# Minibinder swaps against a Verrucomicrobiota response regulator

The target was a response regulator from Verrucomicrobiota.

Target sequence: MANLVIAEDAPHMLRLLEMTLRKKGHRWTSVRSGDAALAAIKKLKPDAAILDIMMPGMDGLAVLGELKKDPTTEQTPVIILTALGHSITQQQAISSGAAAFLTKPFSPISLLKIIDEIIPPSE

Starting binder: ESYALELLLSSDDDDLLAKVIFAWRRLKSSFLAFLASFRSFKRENKEEDDDLEEELESVLRDAIKYAVEEFEIVIDVYRNGDVDDAARRYRR

Modelled complex:
């Protein structure tokens, strides 16, 4: 069980992400902008965050950069989720400090596996 | 607020047609990604659970209805030429 922050600006995609997380009993807070994601992560200190790059205003890589600059959030694992668009690669996301990278369209099984791998063991 | 309106308001372009094209492309890309992910969800959850099938049908129906409404907003902005006026009409 993990507590997550999800940032996705498209409501239909967000709903599908929520169904995916519910299937494994995860808990989450969802936001639809980068600014809201940054605020939510700082406030809630989630076990991990899922950030879509392509959001109005502050994009997901900008949010990631701000999280890594702040000592209170730099340890929060971030999964970058992005549409196939060729401007951002897995290498670029990992170099920016992301714990994982996943493209949309996404596989629910792959997403849940990544979450399980990223959440640190309690020991 | 409406995803289409946020896209139209967030466009840096001064030209109305450019704003409309930007919003249309983002809506289309978002909906296509949703459909492919929805197909993966359905495939990965093949078991015939009537409750899950009803929920999936509802999700798809709502997404299609939402997409139609959002594209209609983009069309309305193009016809009326005023993003702020559209924002007032669709905030209800």
């Amino acid at each position: 069980m993990a507590n997550l922050v999800i940032a996705e600006d498209a409501p239909h995609m967000l709903r599908l992400l929520e169904m995916t997380l519910r299937k494994k009993g995860h808990r989450w807070t969802s936001v639809r902008s980068g600014d809201a994601a940054l605020a939510a992560i700082k406030k809630l200190k989630p076990d991990a965050a899922i950030l879509d790059i392509m959001m109005p205003g502050m994009d997901g890589l900008a949010v990631l950069g701000e999280l890594k600059k702040d000592p209170t959030t730099e340890q929060t694992p971030v999964i970058i989720l992005t549409a196939l668009g060729h401007s951002i690669t897995q290498q670029q996301a990992i170099s920016s400090g992301a714990a994982a990278f996943l493209t949309k369209p996404f596989s629910p099984i792959s997403l849940l596996k990544i979450i399980d791998e990223i959440i640190p063991p309690s020991e | 607020e409406s995803y289409a309106l946020e896209l139209l308001l967030s466009s840096d372009d001064d030209d109305l047609l450019a704003k409309v094209i930007f919003a249309w492309r983002r809506l289309k890309s978002s909906f296509l990604a949703f459909l492919a992910s929805f197909r993966s969800f359905k495939r990965e959850n093949k078991e015939e659970d009537d409750d899950l099938e009803e929920e999936l049908e509802s999700v798809l129906r709502d997404a299609i209805k939402y997409a139609v409404e959002e594209f209609e907003i983009v069309i309305d902005v193009y016809r009326n030429g005023d993003v702020d006026d559209a924002a007032r009409r669709y905030r209800r």

All structures were model-generated and all effects on binding were predicted from them, so nothing here was measured.

## F34->V/A36->Y

With F34->V/A36->Y in place, the binder was predicted to fall far short of its parent, the starting design. On binder helix 2, F34 had packed against target H12, M13 and L16, and A36 against target P105. The mutant could not be placed reliably. Valine may have underfilled the first site, or tyrosine crowded the second.

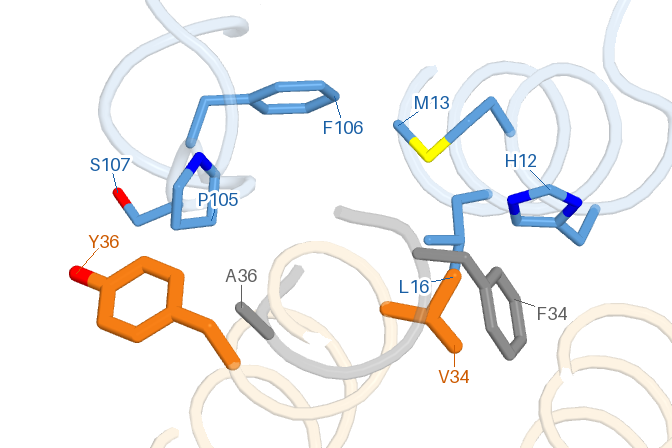
F34->V/A36->Y near target H12, M13, L16 and P105, with old side chains gray, new ones orange and target residues blue. Here and below, any dashes link polar atoms that lie close in one sampled model; a bond that most other predictions lack is treated as absent in the text.

## R26->Q/S37->E/L52->Y

R26->Q/S37->E/L52->Y was tried, and modelled binding dropped below the parent's. Binder R26 and L52 had only grazed the target, but S37, on helix 2, had hydrogen-bonded to the backbone of target F106. No dependable pose emerged. A longer, charged glutamate may fit poorly so close to that backbone.

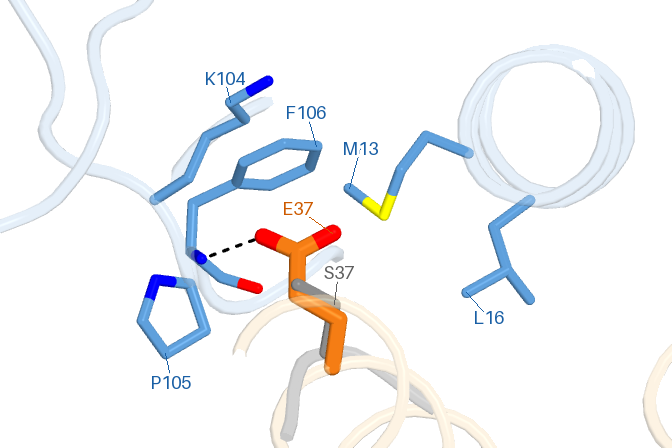
S37->E beside target K104, P105 and F106.

## R26->M/A36->V/E55->Y

With R26->M/A36->V/E55->Y, predicted affinity fell sharply. In the parent, R26 had brushed target M54, A36 had rested on target P105, and E55, on helix 3, had met target M19 and formed a salt bridge with target R22. Tyrosine cannot keep that charge pair, but the mutant's pose was too uncertain to assign blame.

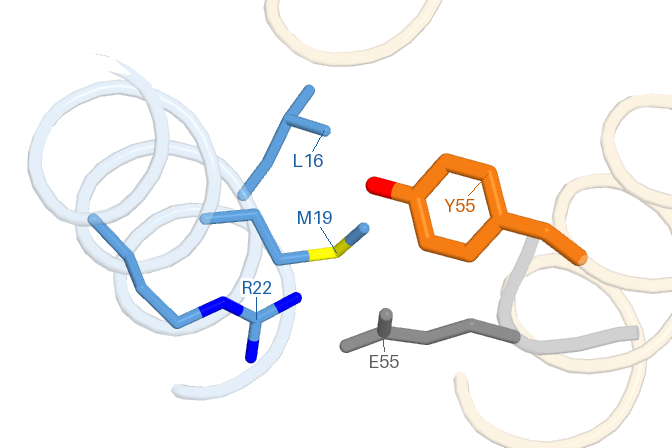
E55->Y laid onto the parent's pose, near target L16, M19 and R22.

## F34->N/S40->Q/E44->R

Put simply, F34->N/S40->Q/E44->R was predicted to make the binder stick far less tightly. No trustworthy complex resulted from these helix 2 swaps. Binder S40 had made little contact, but polar asparagine replaced the packed F34 ring. Binder E44 had hydrogen-bonded to target S107 and the I109 backbone, and arginine is a poor substitute for a hydrogen-bond acceptor.

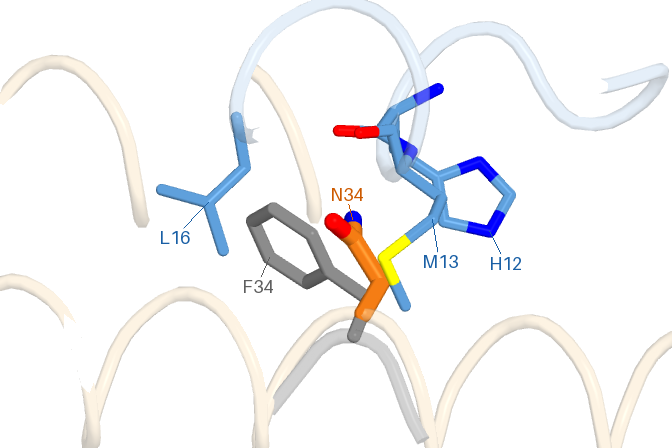
F34->N overlaid on the parent's pose, with target H12, M13 and L16.

## S2->P/L9->A/V59->Y

The S2->P/L9->A/V59->Y mutant was a better predicted binder than the parent and replaced it. Binder positions 2 and 9 had no steady target contact before or after. On helix 3, Y59 kept valine's packing against target R15 and M19 and added a hydrogen bond to the target H12 backbone, plausibly thanks to its longer reach and hydroxyl.

Elsewhere, binder Y3 gained a hydrogen bond and binder R26 a salt bridge, both to target D9. Binder S30, E55 and Y66 lost contacts with target H12, M19 and P11, respectively. No single swap could be credited.

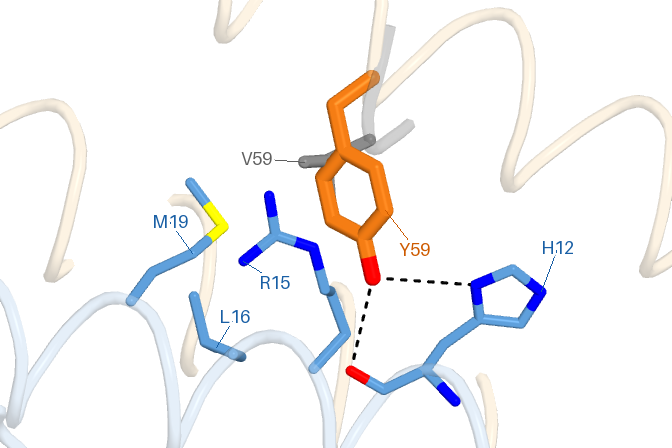
V59->Y among target H12, R15, L16 and M19.

## R26->K/S37->F/F41->W

With R26->K/S37->F/F41->W in place, the binder appeared in the model to underperform the parent badly. Along helix 2, R26 had paired with target D9, S37 had bonded to the target F106 backbone, and F41 had packed against target L16, M19 and P108. The mutant's placement was unresolved, perhaps because two larger side chains overfilled a close-fitting surface.

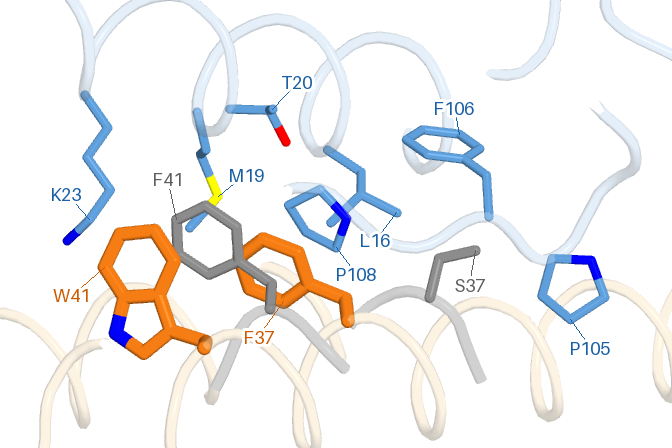
S37->F/F41->W near target L16, M19, F106 and P108.

## Y3->K/F41->R/L56->Y

Y3->K/F41->R/L56->Y was tried, and computed binding dropped steeply. Binder Y3, on helix 1, had covered target D9, A10 and P11, while binder L56 had barely reached target M19. No convincing pose was found. Two contacting rings became charged chains, and arginine probably suited the nonpolar surroundings of binder F41 poorly.

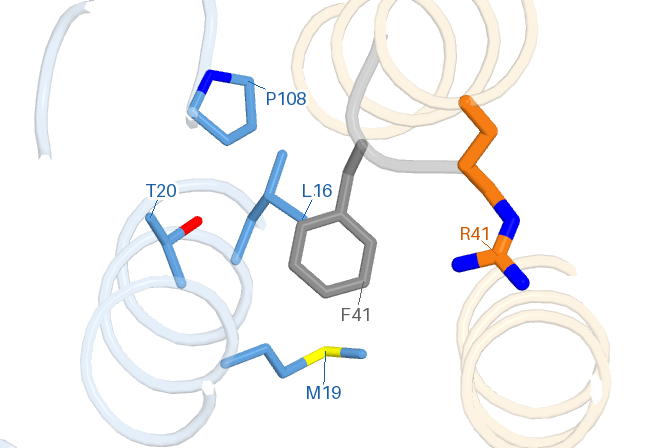
F41->R laid onto the parent's pose, with target L16, M19, T20 and P108.

## Y3->D/R26->M/F41->A

With Y3->D/R26->M/F41->A, expected affinity fell far below the parent's, and the binding mode was uncertain. Binder Y3 and R26 had both engaged target D9. The swaps put a like charge in place of one and removed the opposite charge from the other. Alanine at binder position 41 probably also left a hydrophobic patch uncovered.

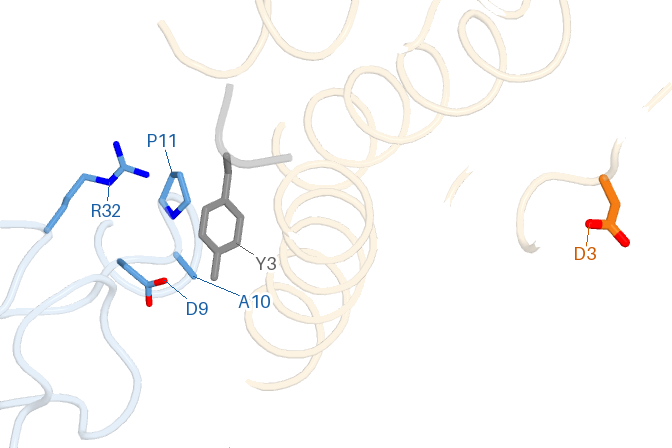
Y3->D overlaid on the parent's pose, near target D9, A10, P11 and R32.

## E6->Q/R26->Y/A87->V

E6->Q/R26->Y/A87->V made the binder stick less tightly in the model. On helix 1, Q6 only skimmed target R32, where E6 had formed a salt bridge. Binder Y26 traded arginine's salt bridge with target D9 for a hydrogen bond, and also packed against target M54 and bonded to its backbone. Binder position 87 stayed off the interface. The new contacts apparently did not make up for the lost charge pairs.

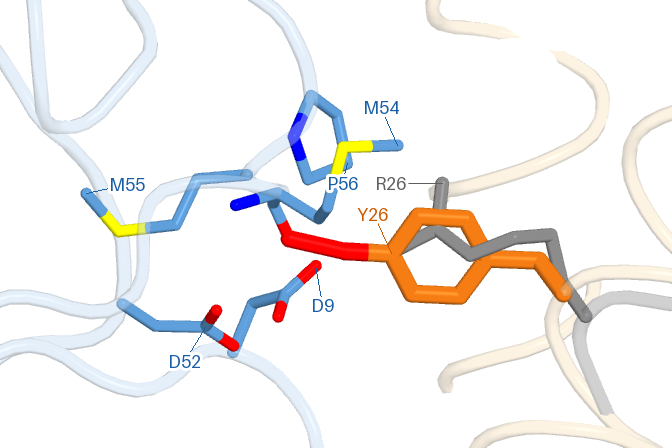
R26->Y near target D9, D52 and M54.

## R26->H/A63->G/Y90->W

The R26->H/A63->G/Y90->W mutant was a far worse predicted binder than the parent and had no reliable pose. Histidine, shorter than arginine and mostly neutral, was unlikely to keep the salt bridge to target D9. Glycine removed the methyl that had touched target H12 and may have loosened helix 3. Binder Y90 had made no steady contact.

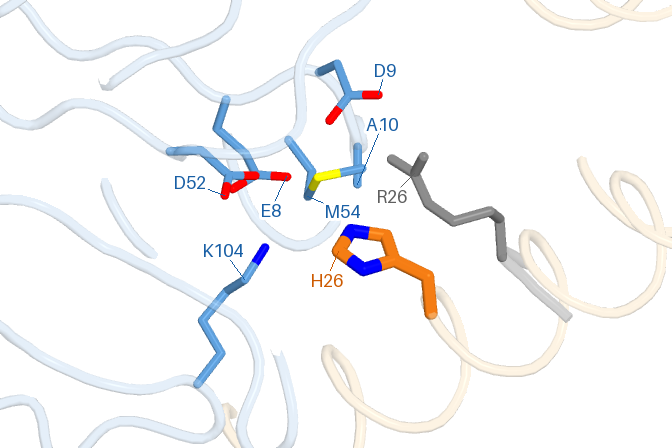
R26->H laid onto the parent's pose, near target D9, D52 and M54.

## L52->E/E53->R/A67->T

With L52->E/E53->R/A67->T in place, the binder was predicted to outbind the parent, and these helix 3 swaps were carried forward. L52 had lacked a steady contact, whereas E52 formed a salt bridge with target K23. Binder position 53 remained out of contact, and T67 newly grazed target H12.

Target K23 also gained packing from binder F41, while losing its hydrogen bond to binder N45 and salt bridge to binder E48. The gain may therefore reflect a better arrangement around that lysine, though no swap was tested alone.

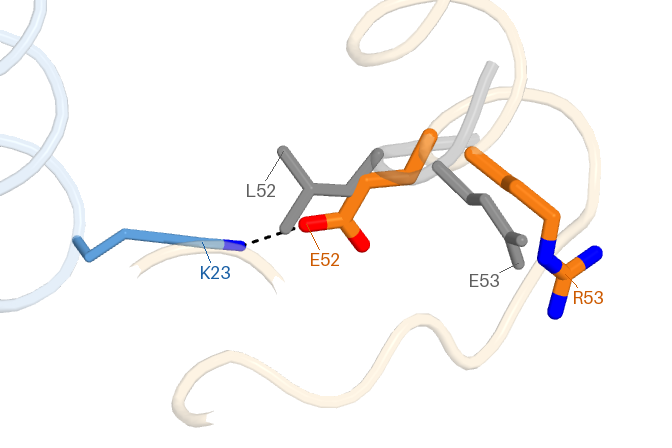
L52->E/E53->R with target K23.

## S10->K/S40->L/E52->R

S10->K/S40->L/E52->R was tried, and binding dropped sharply, per the model. Binder S10 and S40 had touched the target only lightly, but E52 had paired with target K23. Reversing that charge could have caused repulsion, although there was no credible pose to confirm it.

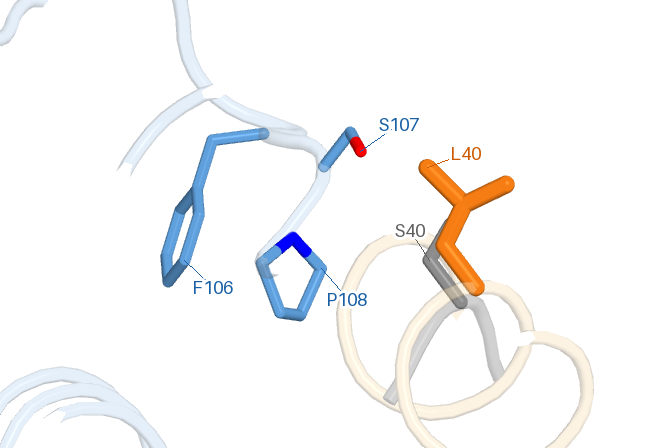
S40->L beside target F106, S107 and P108.

## F34->L/A36->S/E52->Q

With F34->L/A36->S/E52->Q, predicted affinity fell a long way, and the complex was poorly defined. Each fairly conservative swap altered a contact: the ring against target H12, M13 and L16, the methyl against target P105, and the charge facing target K23. Their separate costs were unknown.

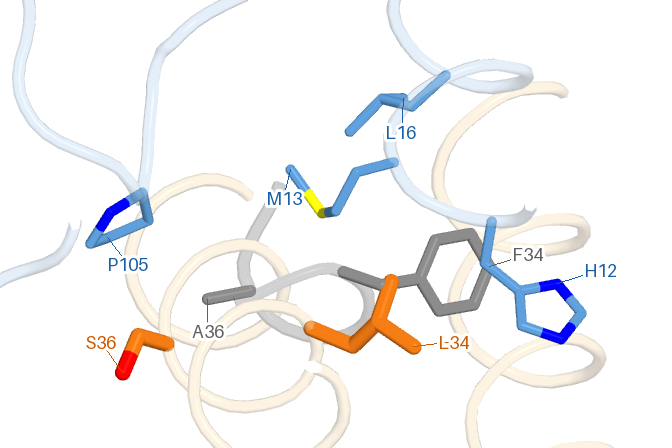
F34->L/A36->S near target H12, M13, L16 and P105.

## L7->E/E44->D/A63->S

Put simply, L7->E/E44->D/A63->S was expected to loosen the binder's hold greatly. The model settled on no clear pose. Aspartate may have been too short for the hydrogen bonds binder E44 had made to target S107 and I109. The other swaps put an acid where leucine had brushed target D9, and a hydroxyl where alanine had met target H12.

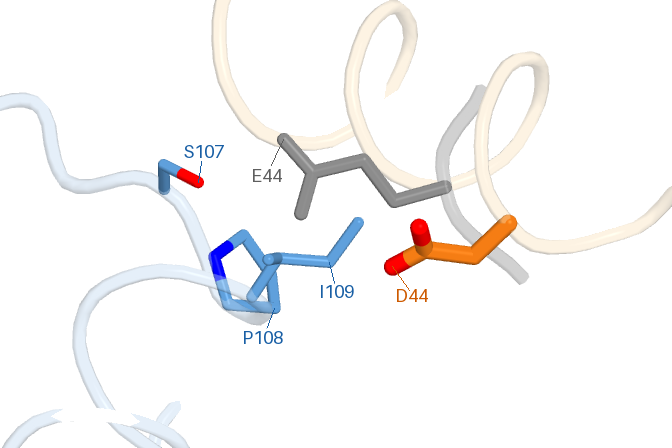
E44->D overlaid on the parent's pose, with target S107, P108 and I109.

## E1->M/S40->N

The E1->M/S40->N mutant was computed to be a better binder and became the parent. Binder position 1 made no steady contact either way. On helix 2, S40 had hardly touched target F106 and P108, whereas N40 hydrogen-bonded to the F106 backbone, probably because its amide reached farther. Binder S37 also gained packing against target M13, and binder N45 regained its bond to target K23. The two swaps were not separated.

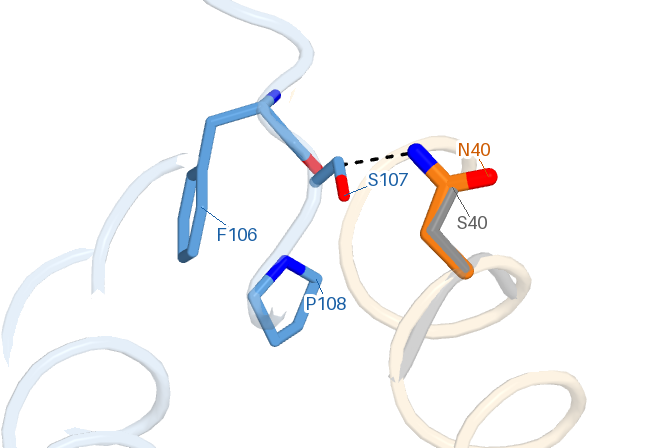
S40->N beside target F106, S107 and P108.

## Y59->T/A63->G/Y78->E

With Y59->T/A63->G/Y78->E in place, the binder was predicted to underperform the parent. On helix 3, T59 still met target R15 but lost tyrosine's contacts with target M19 and the H12 backbone. Binder G63 barely reached that histidine, and position 78 stayed off the interface. Binder Y3 also lost its bond to target D9 and its packing against target A10 and P11. New packing elsewhere, including binder E55 against target M19, seemingly did not compensate.

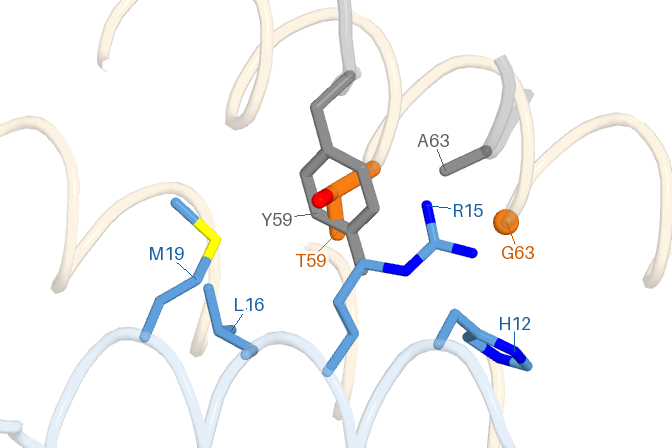
Y59->T/A63->G among target H12, R15, L16 and M19.

## L7->F/A36->M/F38->M

L7->F/A36->M/F38->M was tried, and modelled binding dropped far below the parent's. Binder position 7 shifted its glancing contact from target D9 to M54. On helix 2, M36 still packed against target P105, but M38 only grazed target L16, where the ring had packed. The salt bridges from binder E6 and R26 to target R32 and D9 also disappeared, suggesting that the disturbance spread beyond the swapped sites.

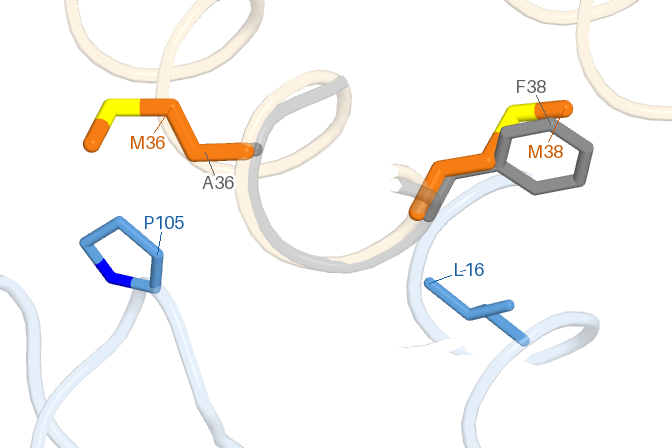
A36->M/F38->M with target L16 and P105.

## The resulting design

The best design was the E1->M/S40->N mutant, which also carried S2->P/L9->A/V59->Y and L52->E/E53->R/A67->T. It was predicted to bind far better than the start, with moderate confidence in the modelled interface.

Final binder: MPYALELLASSDDDDLLAKVIFAWRRLKSSFLAFLASFRNFKRENKEEDDDEREELESYLRDAIKYTVEEFEIVIDVYRNGDVDDAARRYRR

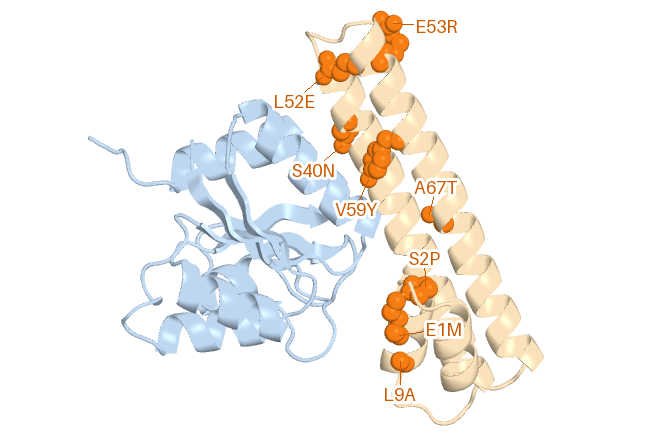
The final complex, with the target pale blue, the binder pale orange and side chains that differ from the start as orange spheres.

## What this target wants

Because swaps always came in groups, these preferences are inferences. The predictions favored a phenylalanine core on binder helix 2: F34 against target H12, M13 and L16, F38 against target L16, and F41 against target L16, M19, K23 and P108. Along the target's P105 to I109 stretch, they favored small binder residues at A36 and S37, with hydrogen bonds to the target backbone from S37, N40 and E44.

Around that core, they favored binder tyrosines that both packed and hydrogen-bonded, Y3 at target D9 to P11 and Y59 at target H12, R15 and M19, plus binder A63 against target H12. Complementary charges completed the interface, with binder E6, R26 and E52 facing target R32, D9 and K23, respectively.

The predictions disfavored mutants that replaced the core phenylalanines, enlarged binder positions 36 or 37, shortened binder E44, or removed or reversed the paired charges. Every predicted gain left the core residues intact and brought a new polar contact beside them.